# Side-chain substitutions in an antibody Fv against oyster transmembrane protein 254

Target, transmembrane protein 254 from Ostreidae: MADANYFRFVNVGWAILISTGLAVLAWSYHDPEGIPWIFGPLGQLGTFLGKTYPKVIKNIYYGTIVIHVLEALYSIKVCSDKGLSSSATGKWFLQTFVFGFASFLQLNKAKKVKLT

Starting Fv, numbered sequentially along each chain: VH: DVQLQESGPSLVKPSQTLSLTCSVTGDISIYDVWSWIRKFPGNRLEYMGYVTIFDITSYNPSLKSRISITRDTSKNQYYLDLNSVTTEDTATYYCANTSYGYWGQGTLVTVSA VL: DIVLTQSPATLSVTPGNSVSLSCRASQSVEYYLHWYQQKSHESPRLLIKYAKKLNSGIPSRFSGSGSGTDFTLSINSVETEDFGMYFCQQLYDPPYTFGGGTKLEIK

Here is the predicted structure of the unmutated complex.
């Protein structure tokens, strides 16, 4: 049955993967020497890129923000096309801003609410 | 800790190639960047260039036609070759990892006929 | 190339007083600016990383400030071992150029 308040959290596997990548990226830009050892080789790569290629890391950092903003804005259109409530649209916007495409994997499952 | 040691000739004739070796010991990261820097008489420092473990190089444009920085990871050594030297290339040459603040002791190379 | 202009060229100070050394970049280097000390017959010693971070083993009387194009190294209560040359280096855009240096000498 269609639900105007439909909302589902991103898959936990994707949430962990994306959060880890975003954390290493942010550390690589803001404090490349401070990346915790628990990130292993990914953290070492972040340290290297942040120290050696600061312009590249800066571009990736802000490029990621821009892409996530555009995805979050597009999620508003998708929510509107499906007839979702303003409350649900707000939740999808915030989740899509953080998790990008992984949020759309759940949003695309929403059934269109029949309104005229 | 990382330790760096420059070695090579202290006297080079004009038009020859200046060749120096940097030997690295200690805790070496596969992601380290290895630089060559020189200090001219009068305390002016010039960044010459670097090489990475991935053989990615970056050279100062003022030296680009004359400079080559290479590595031998099996020996933990990095090499500087500067072609067609003149007396203006007389300087103290350092190898360094400037992002971590590790510098060699420096080696004075004099270019004289 | 990014040009770093250090001022003054020479700074005379009585031990116990505080000083500030200036480094100005020809374009923004954000916070990618290191400060070095070099005494006679020694290799450069890294004092301040990334404009503001005190390097391990460096006395707390050293501090750095600034971002973008204007940077300052401050030495609170200068000691006799602090006399020598001070250099800034940018690590934002290759080649990673150095400033011309400031000589800190006893007044």
């Amino acid at each position: 049955m269609a639900d105007a308040n439909y909302f589902r959290f991103v898959n936990v596997g994707w949430a962990i993967l994306i959060s880890t990548g975003l954390a290493v990226l942010a550390w690589s830009y803001h404090d490349p020497e401070g990346i915790p050892w628990i990130f292993g080789p990914l953290g070492q790569l972040g340290t290297f890129l942040g120290k050696t290629y600061p312009k590249v890391i800066k571009n990736i950092y802000y490029g990621t923000i821009v892409i996530h903003v555009l995805e979050a804005l597009y999620s508003i259109k998708v929510c509107s096309d499906k007839g979702l409530s303003s409350s649900a649209t707000g939740k999808w916007f915030l989740q899509t801003f953080v998790f990008g495409f992984a949020s759309f994997l759940q949003l695309n499952k929403a059934k269109k609410v029949k309104l005229t | 800790d990382v330790q760096l040691q420059e070695s090579g000739p202290s006297l080079v004739k004009p038009s020859q190639t200046l060749s120096l070796t940097c030997s690295v010991t200690g805790d070496i990261s596969i992601y380290d960047v290895w630089s060559w820097i020189r200090k001219f008489p009068g305390n002016r420092l010039e960044y010459m260039g670097y090489v990475t473990i991935f053989d990615i190089t970056s050279y100062n444009p003022s030296l680009k036609s004359r400079i080559s920085i290479t590595r031998d990871t099996s020996k933990n050594q990095y090499y500087l070759d500067l072609n067609s030297v003149t007396t203006e290339d007389t300087a103290t040459y350092y190898c360094a990892n400037t992002s971590y603040g590790y510098w060699g002791q420096g080696t004075l190379v004099t270019v004289s006929a | 190339d990014i040009v770093l202009t250090q001022s003054p060229a020479t700074l005379s100070v009585t031990p116990g007083n505080s000083v500030s050394l200036s480094c100005r970049a020809s374009q923004s280097v954000e916070y990618y600016l290191h400060w070095y000390q070099q005494k006679s017959h020694e290799s450069p010693r890294l004092l301040i990383k990334y404009a503001k971070k005190l390097n391990s083993g460096i006395p707390s009387r050293f501090s750095g400030s600034g971002s973008g194009t204007d940077f300052t190294l401050s030495i609170n209560s200068v000691e006799t071992e602090d006399f020598g040359m001070y250099f800034c280096q940018q690590l934002y855009d290759p080649p990673y150029t150095f400033g011309g240096g400031t000589k800190l000498e006893i007044k």

All structures and effects on binding described here were inferred from computed predictions, not measured.

## 1. VL Y32H

Compared with the starting template, VL Y32H was predicted to bind far better and was carried forward. The smaller CDR-L1 ring still lay against target P54. VL Y31 gained contact with target P32 and VL K53 formed a salt bridge with target E33, while VH S99 and Y100 drew away from target K51. Histidine may have let VL settle more favorably against the target.

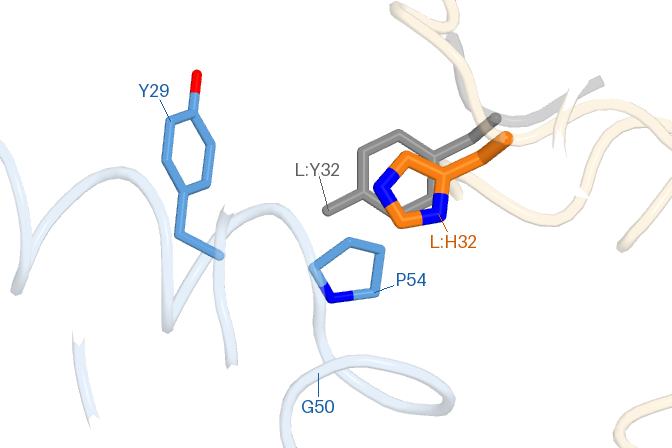
VL Y32H with target Y29, G50 and P54, showing the old side chain in gray, the new one in orange and target residues in blue. These views use one predicted model apiece and draw its polar contacts as dashes; only those that persist from model to model count as bonds in the text.

## 2. VH Y31Q

The predicted effect of VH Y31Q was neutral, and the template was unchanged. The CDR-H1 tyrosine had rested against Q44, L45 and F48 on a target helix, whereas glutamine made no lasting contact. VH D32 moved against target F48, perhaps compensating for the missing ring.

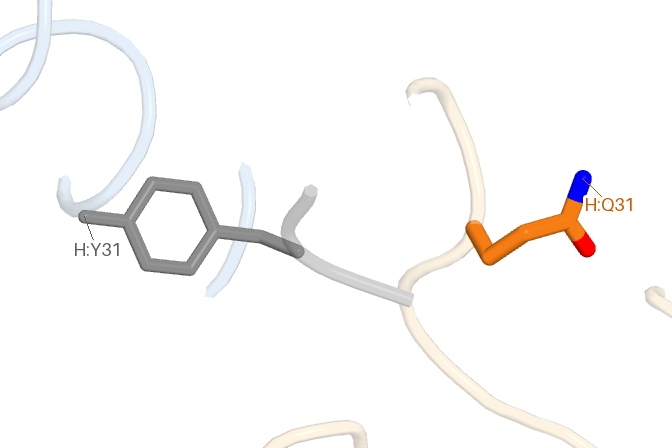
VH Y31Q, with the old binder overlaid on the new pose and no target residue near enough to draw.

## 3. VH D32L and F54V

Introducing VH D32L and F54V gave a weaker predicted binder, which was set aside. Leucine in CDR-H1 leaned on target F48, which aspartate had only grazed, but valine in CDR-H2 lost the phenylalanine's contact with that ring. VH Y31 also left target Q44, L45 and F48, although VH Y100 regained target K51. Neither substitution could be blamed individually.

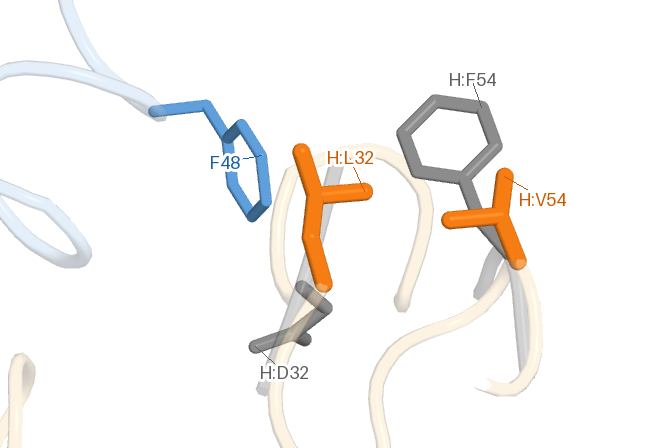
VH D32L and F54V with target F48.

## 4. VL Y31G

VL Y31G compromised predicted affinity and was not retained. This CDR-L1 tyrosine had hydrogen-bonded to the backbone of target Y29 and H30 and nestled against H30 and P32, where a helix gives way to a loop. Glycine made no stable contact, suggesting that the site rewarded a large side chain able to offer both surface and a hydrogen bond.

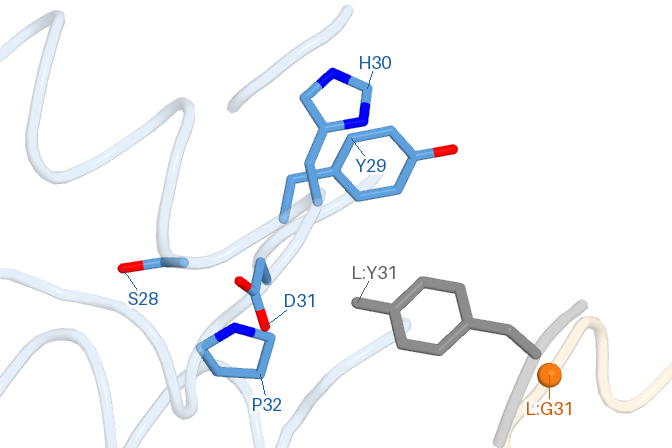
VL Y31G with target S28, Y29, H30, D31 and P32.

## 5. VL D93W

The VL D93W mutant was dropped as a poorer predicted binder. Tryptophan in CDR-L3 still touched target K55 but could not replace the aspartate's salt bridge to it. Elsewhere, VH Y50 and Y100 gained contacts while VH F54 and VL Y31 lost some. Charge pairing probably mattered more than bulk beside this lysine.

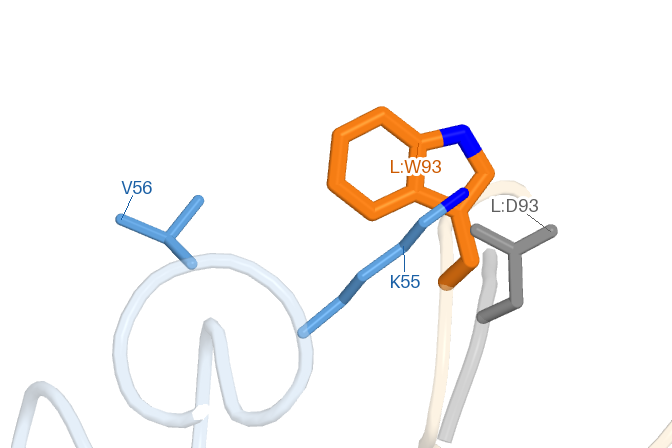
VL D93W with target K55 and V56.

## 6. VL K49R

Against the template, VL K49R was predicted to bind better, and it joined VL Y32H in the design. At this framework position, both lysine and arginine lay against target loop residue E33 and formed a salt bridge with it. The contacts therefore did not explain the gain, although arginine's broad guanidinium group can engage a carboxylate particularly well.

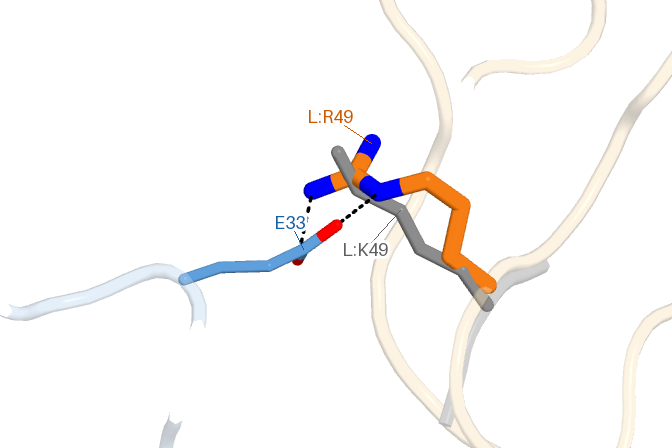
VL K49R with target E33.

## 7. VH T52A

VH T52A was judged neutral for predicted binding and was not adopted. Shortening this CDR-H2 side chain removed its contact with target F48. VH F54 also left that ring as VH I53 moved onto it, suggesting that neighboring residues could substitute for one another there.

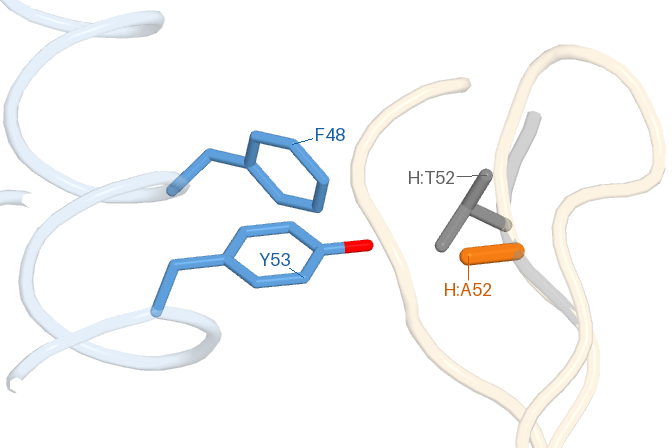
VH T52A with target F48 and Y53.

## 8. VH T52E and Y100D

Introducing VH T52E and Y100D gave a stronger predicted binder, which became the template. Glutamate kept the threonine's contact with target F48 and reached on to target Y53, lying against it and forming a hydrogen bond. VH I53 also met target F48.

In CDR-H3, the tyrosine had only brushed target T47 and K51, whereas aspartate formed a salt bridge with K51, though close to the like charge of target E33. The new polar interactions plausibly outweighed that repulsion, but neither substitution was tried alone.

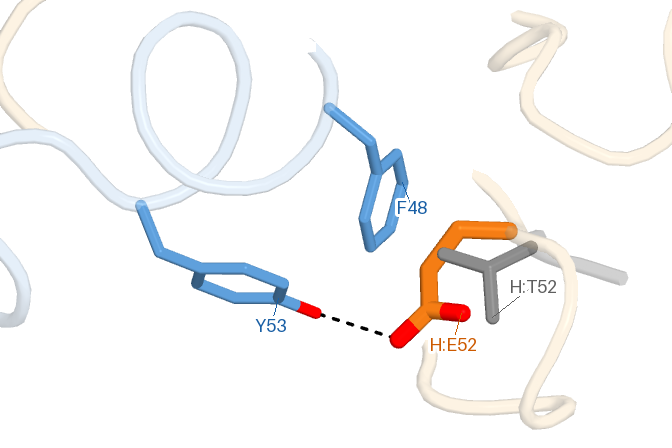
VH T52E with target F48 and Y53.

## 9. VH V33P and Y50E

VH V33P with Y50E left predicted affinity about the same, so the template stood. The CDR-H1 valine had contacted target F48 and T52, and the CDR-H2 tyrosine had skimmed target T52 and Y53. Neither replacement engaged the target persistently. VH E52 and F54 also left target F48, and VL E30 lost a hydrogen bond to target Y29. The contacts gave no clear reason why so many losses were tolerated.

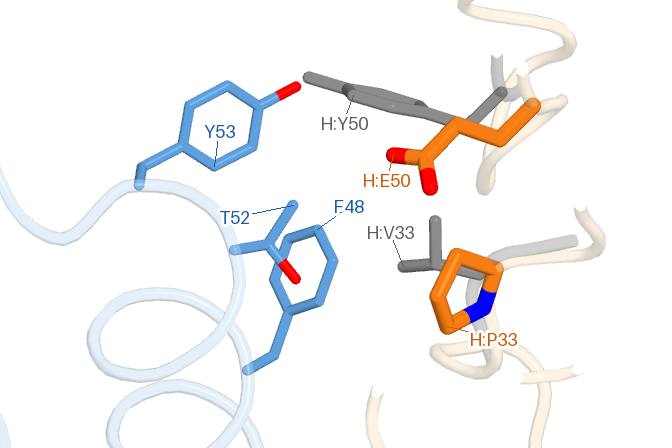
VH V33P and Y50E with target F48, T52 and Y53.

## 10. VH V33L and F54S

The mutant combining VH V33L and F54S showed no clear predicted gain or loss and was not kept. Leucine retained target T52 but lost F48, from which the new serine, VH E52 and VH I53 also withdrew. VH S99 gained a hydrogen bond to target K51, while VL E30 lost its bond to target Y29. The VH F54 ring thus seemed dispensable here, which cautioned against blaming mutant 3 on its loss alone.

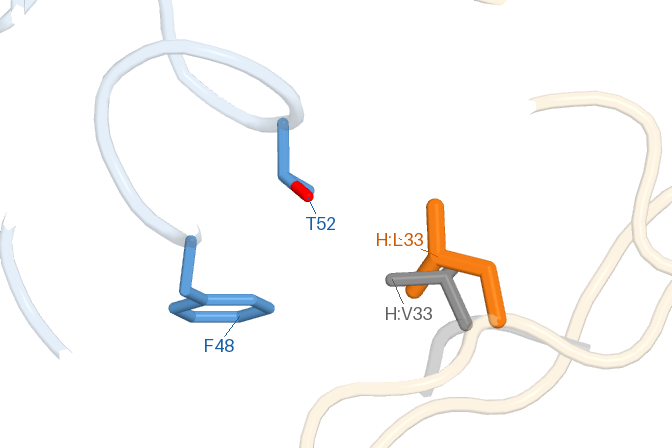
VH V33L with target F48 and T52.

## 11. VL Y50N

Compared with the template, VL Y50N was predicted to bind worse and was discarded. The CDR-L2 tyrosine had lain against both target E33 and K51, whereas asparagine offered only a hydrogen bond to E33. The bond from VL E30 to target Y29 also disappeared. A small amide apparently could not replace a ring covering these long, charged side chains.

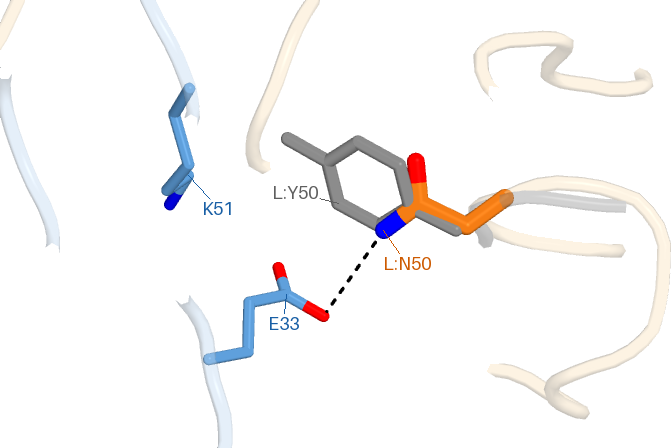
VL Y50N with target E33 and K51.

## 12. VH Y31S and VL Y31R

The predicted effect of VH Y31S with VL Y31R was unfavorable, and neither was retained. Serine kept target F48 but lost Q44 and L45. Arginine hydrogen-bonded to the backbone of target Y29 and H30 but lacked the tyrosine's close fit against H30 and P32. VL E30 also lost its bond to target Y29, and VL Y50 left target K51. Mutants 2 and 4 made the VL substitution the likelier cause, without proving it.

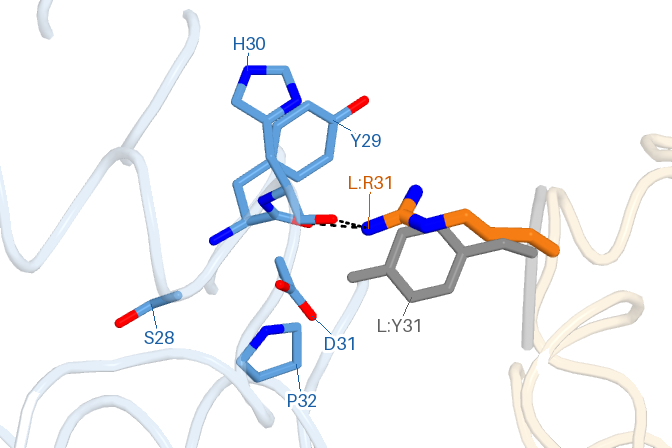
VL Y31R with target S28, Y29, H30, D31 and P32.

## 13. VL R49Y

Introducing VL R49Y gave a weaker predicted binder, so arginine stayed. Tyrosine still touched target E33 but could not form a salt bridge, and VL K53 lost its own bridge to that glutamate. Together with mutant 6, this suggested that the position needed positive charge as well as contact.

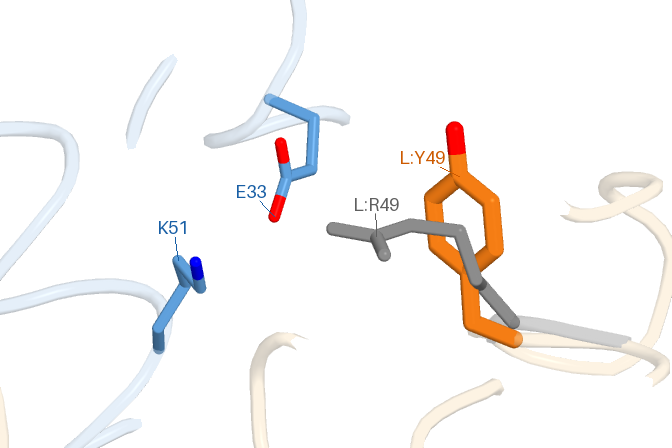
VL R49Y with target E33 and K51.

## 14. VL Y31R and K53V

VL Y31R with K53V lowered predicted affinity and was set aside. This time arginine only grazed target H30 and D31, losing the tyrosine's backbone hydrogen bond to target Y29 and its fit against H30 and P32. Valine in CDR-L2 gave up the lysine's salt bridges to target D31 and E33, and VL E30 again lost its bond to target Y29. Either substitution could have contributed.

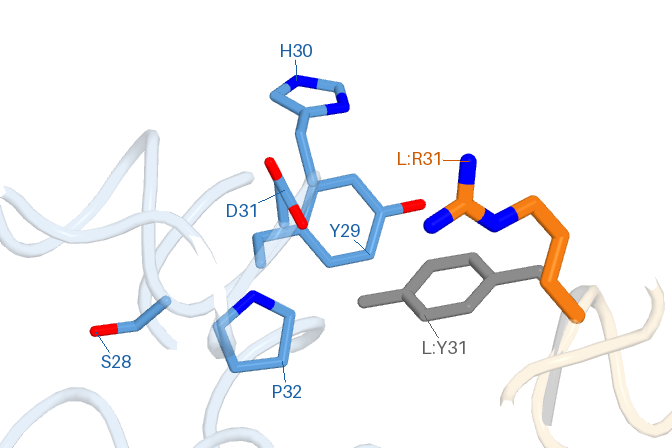
VL Y31R with target S28, Y29, H30, D31 and P32.

## 15. VL L91T

The VL L91T mutant brought no clear predicted gain or loss and was not adopted. Both side chains at this CDR-L3 position made only glancing contact with target K51 and P54, which probably explained the tolerance. VH S99 gained a backbone hydrogen bond with target K51, while VH E52 no longer lay against target Y53.

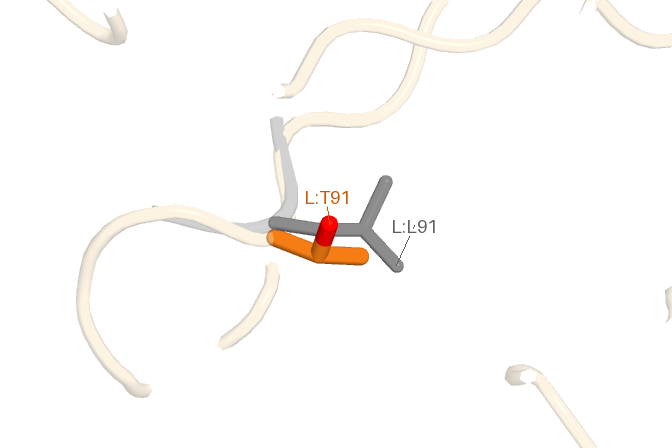
VL L91T, with no target residue near enough to draw.

## The final design and the target's preferences

Mutant 8 was the best overall, carrying VL Y32H and K49R with VH T52E and Y100D. Its interface was modelled with confidence, and it was predicted to bind far better than the starting Fv.

Final Fv: VH: DVQLQESGPSLVKPSQTLSLTCSVTGDISIYDVWSWIRKFPGNRLEYMGYVEIFDITSYNPSLKSRISITRDTSKNQYYLDLNSVTTEDTATYYCANTSDGYWGQGTLVTVSA VL: DIVLTQSPATLSVTPGNSVSLSCRASQSVEYHLHWYQQKSHESPRLLIRYAKKLNSGIPSRFSGSGSGTDFTLSINSVETEDFGMYFCQQLYDPPYTFGGGTKLEIK

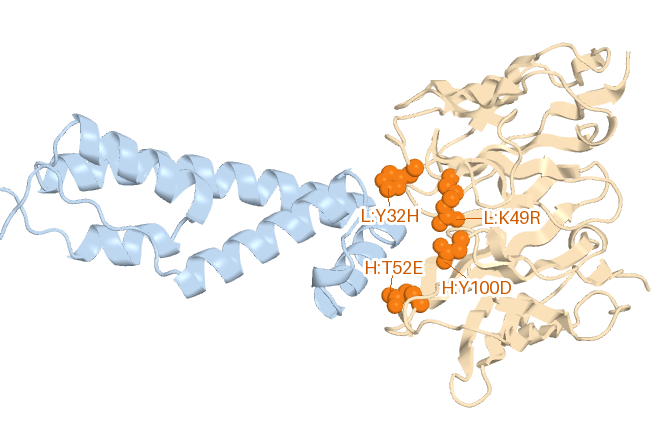
The whole final complex, with the target in pale blue, the binder in pale orange and side chains that differ from the start as orange spheres.

The predictions favored matching the target's charges. Its acidic D31 and E33 were served by positive side chains at VL 49, preferably arginine, and VL 53. Target K55 favored aspartate at VL 93, and VL E30 paired with target K58, although that position was never varied. VH D100 at target K51 and VH E52 at target Y53 were favored as a pair.

The predictions also favored particular rings: tyrosine at VL 31 against target Y29, H30 and P32, tyrosine at VL 50 across target E33 and K51, and histidine over tyrosine at VL 32 beside target P54. The VH contacts around target F48 were more forgiving, though not of every combination, and VL 91 tolerated threonine. The changes to avoid, by these predictions, were removing the tyrosines at VL 31 and 50 and trading a salt bridge for uncharged bulk.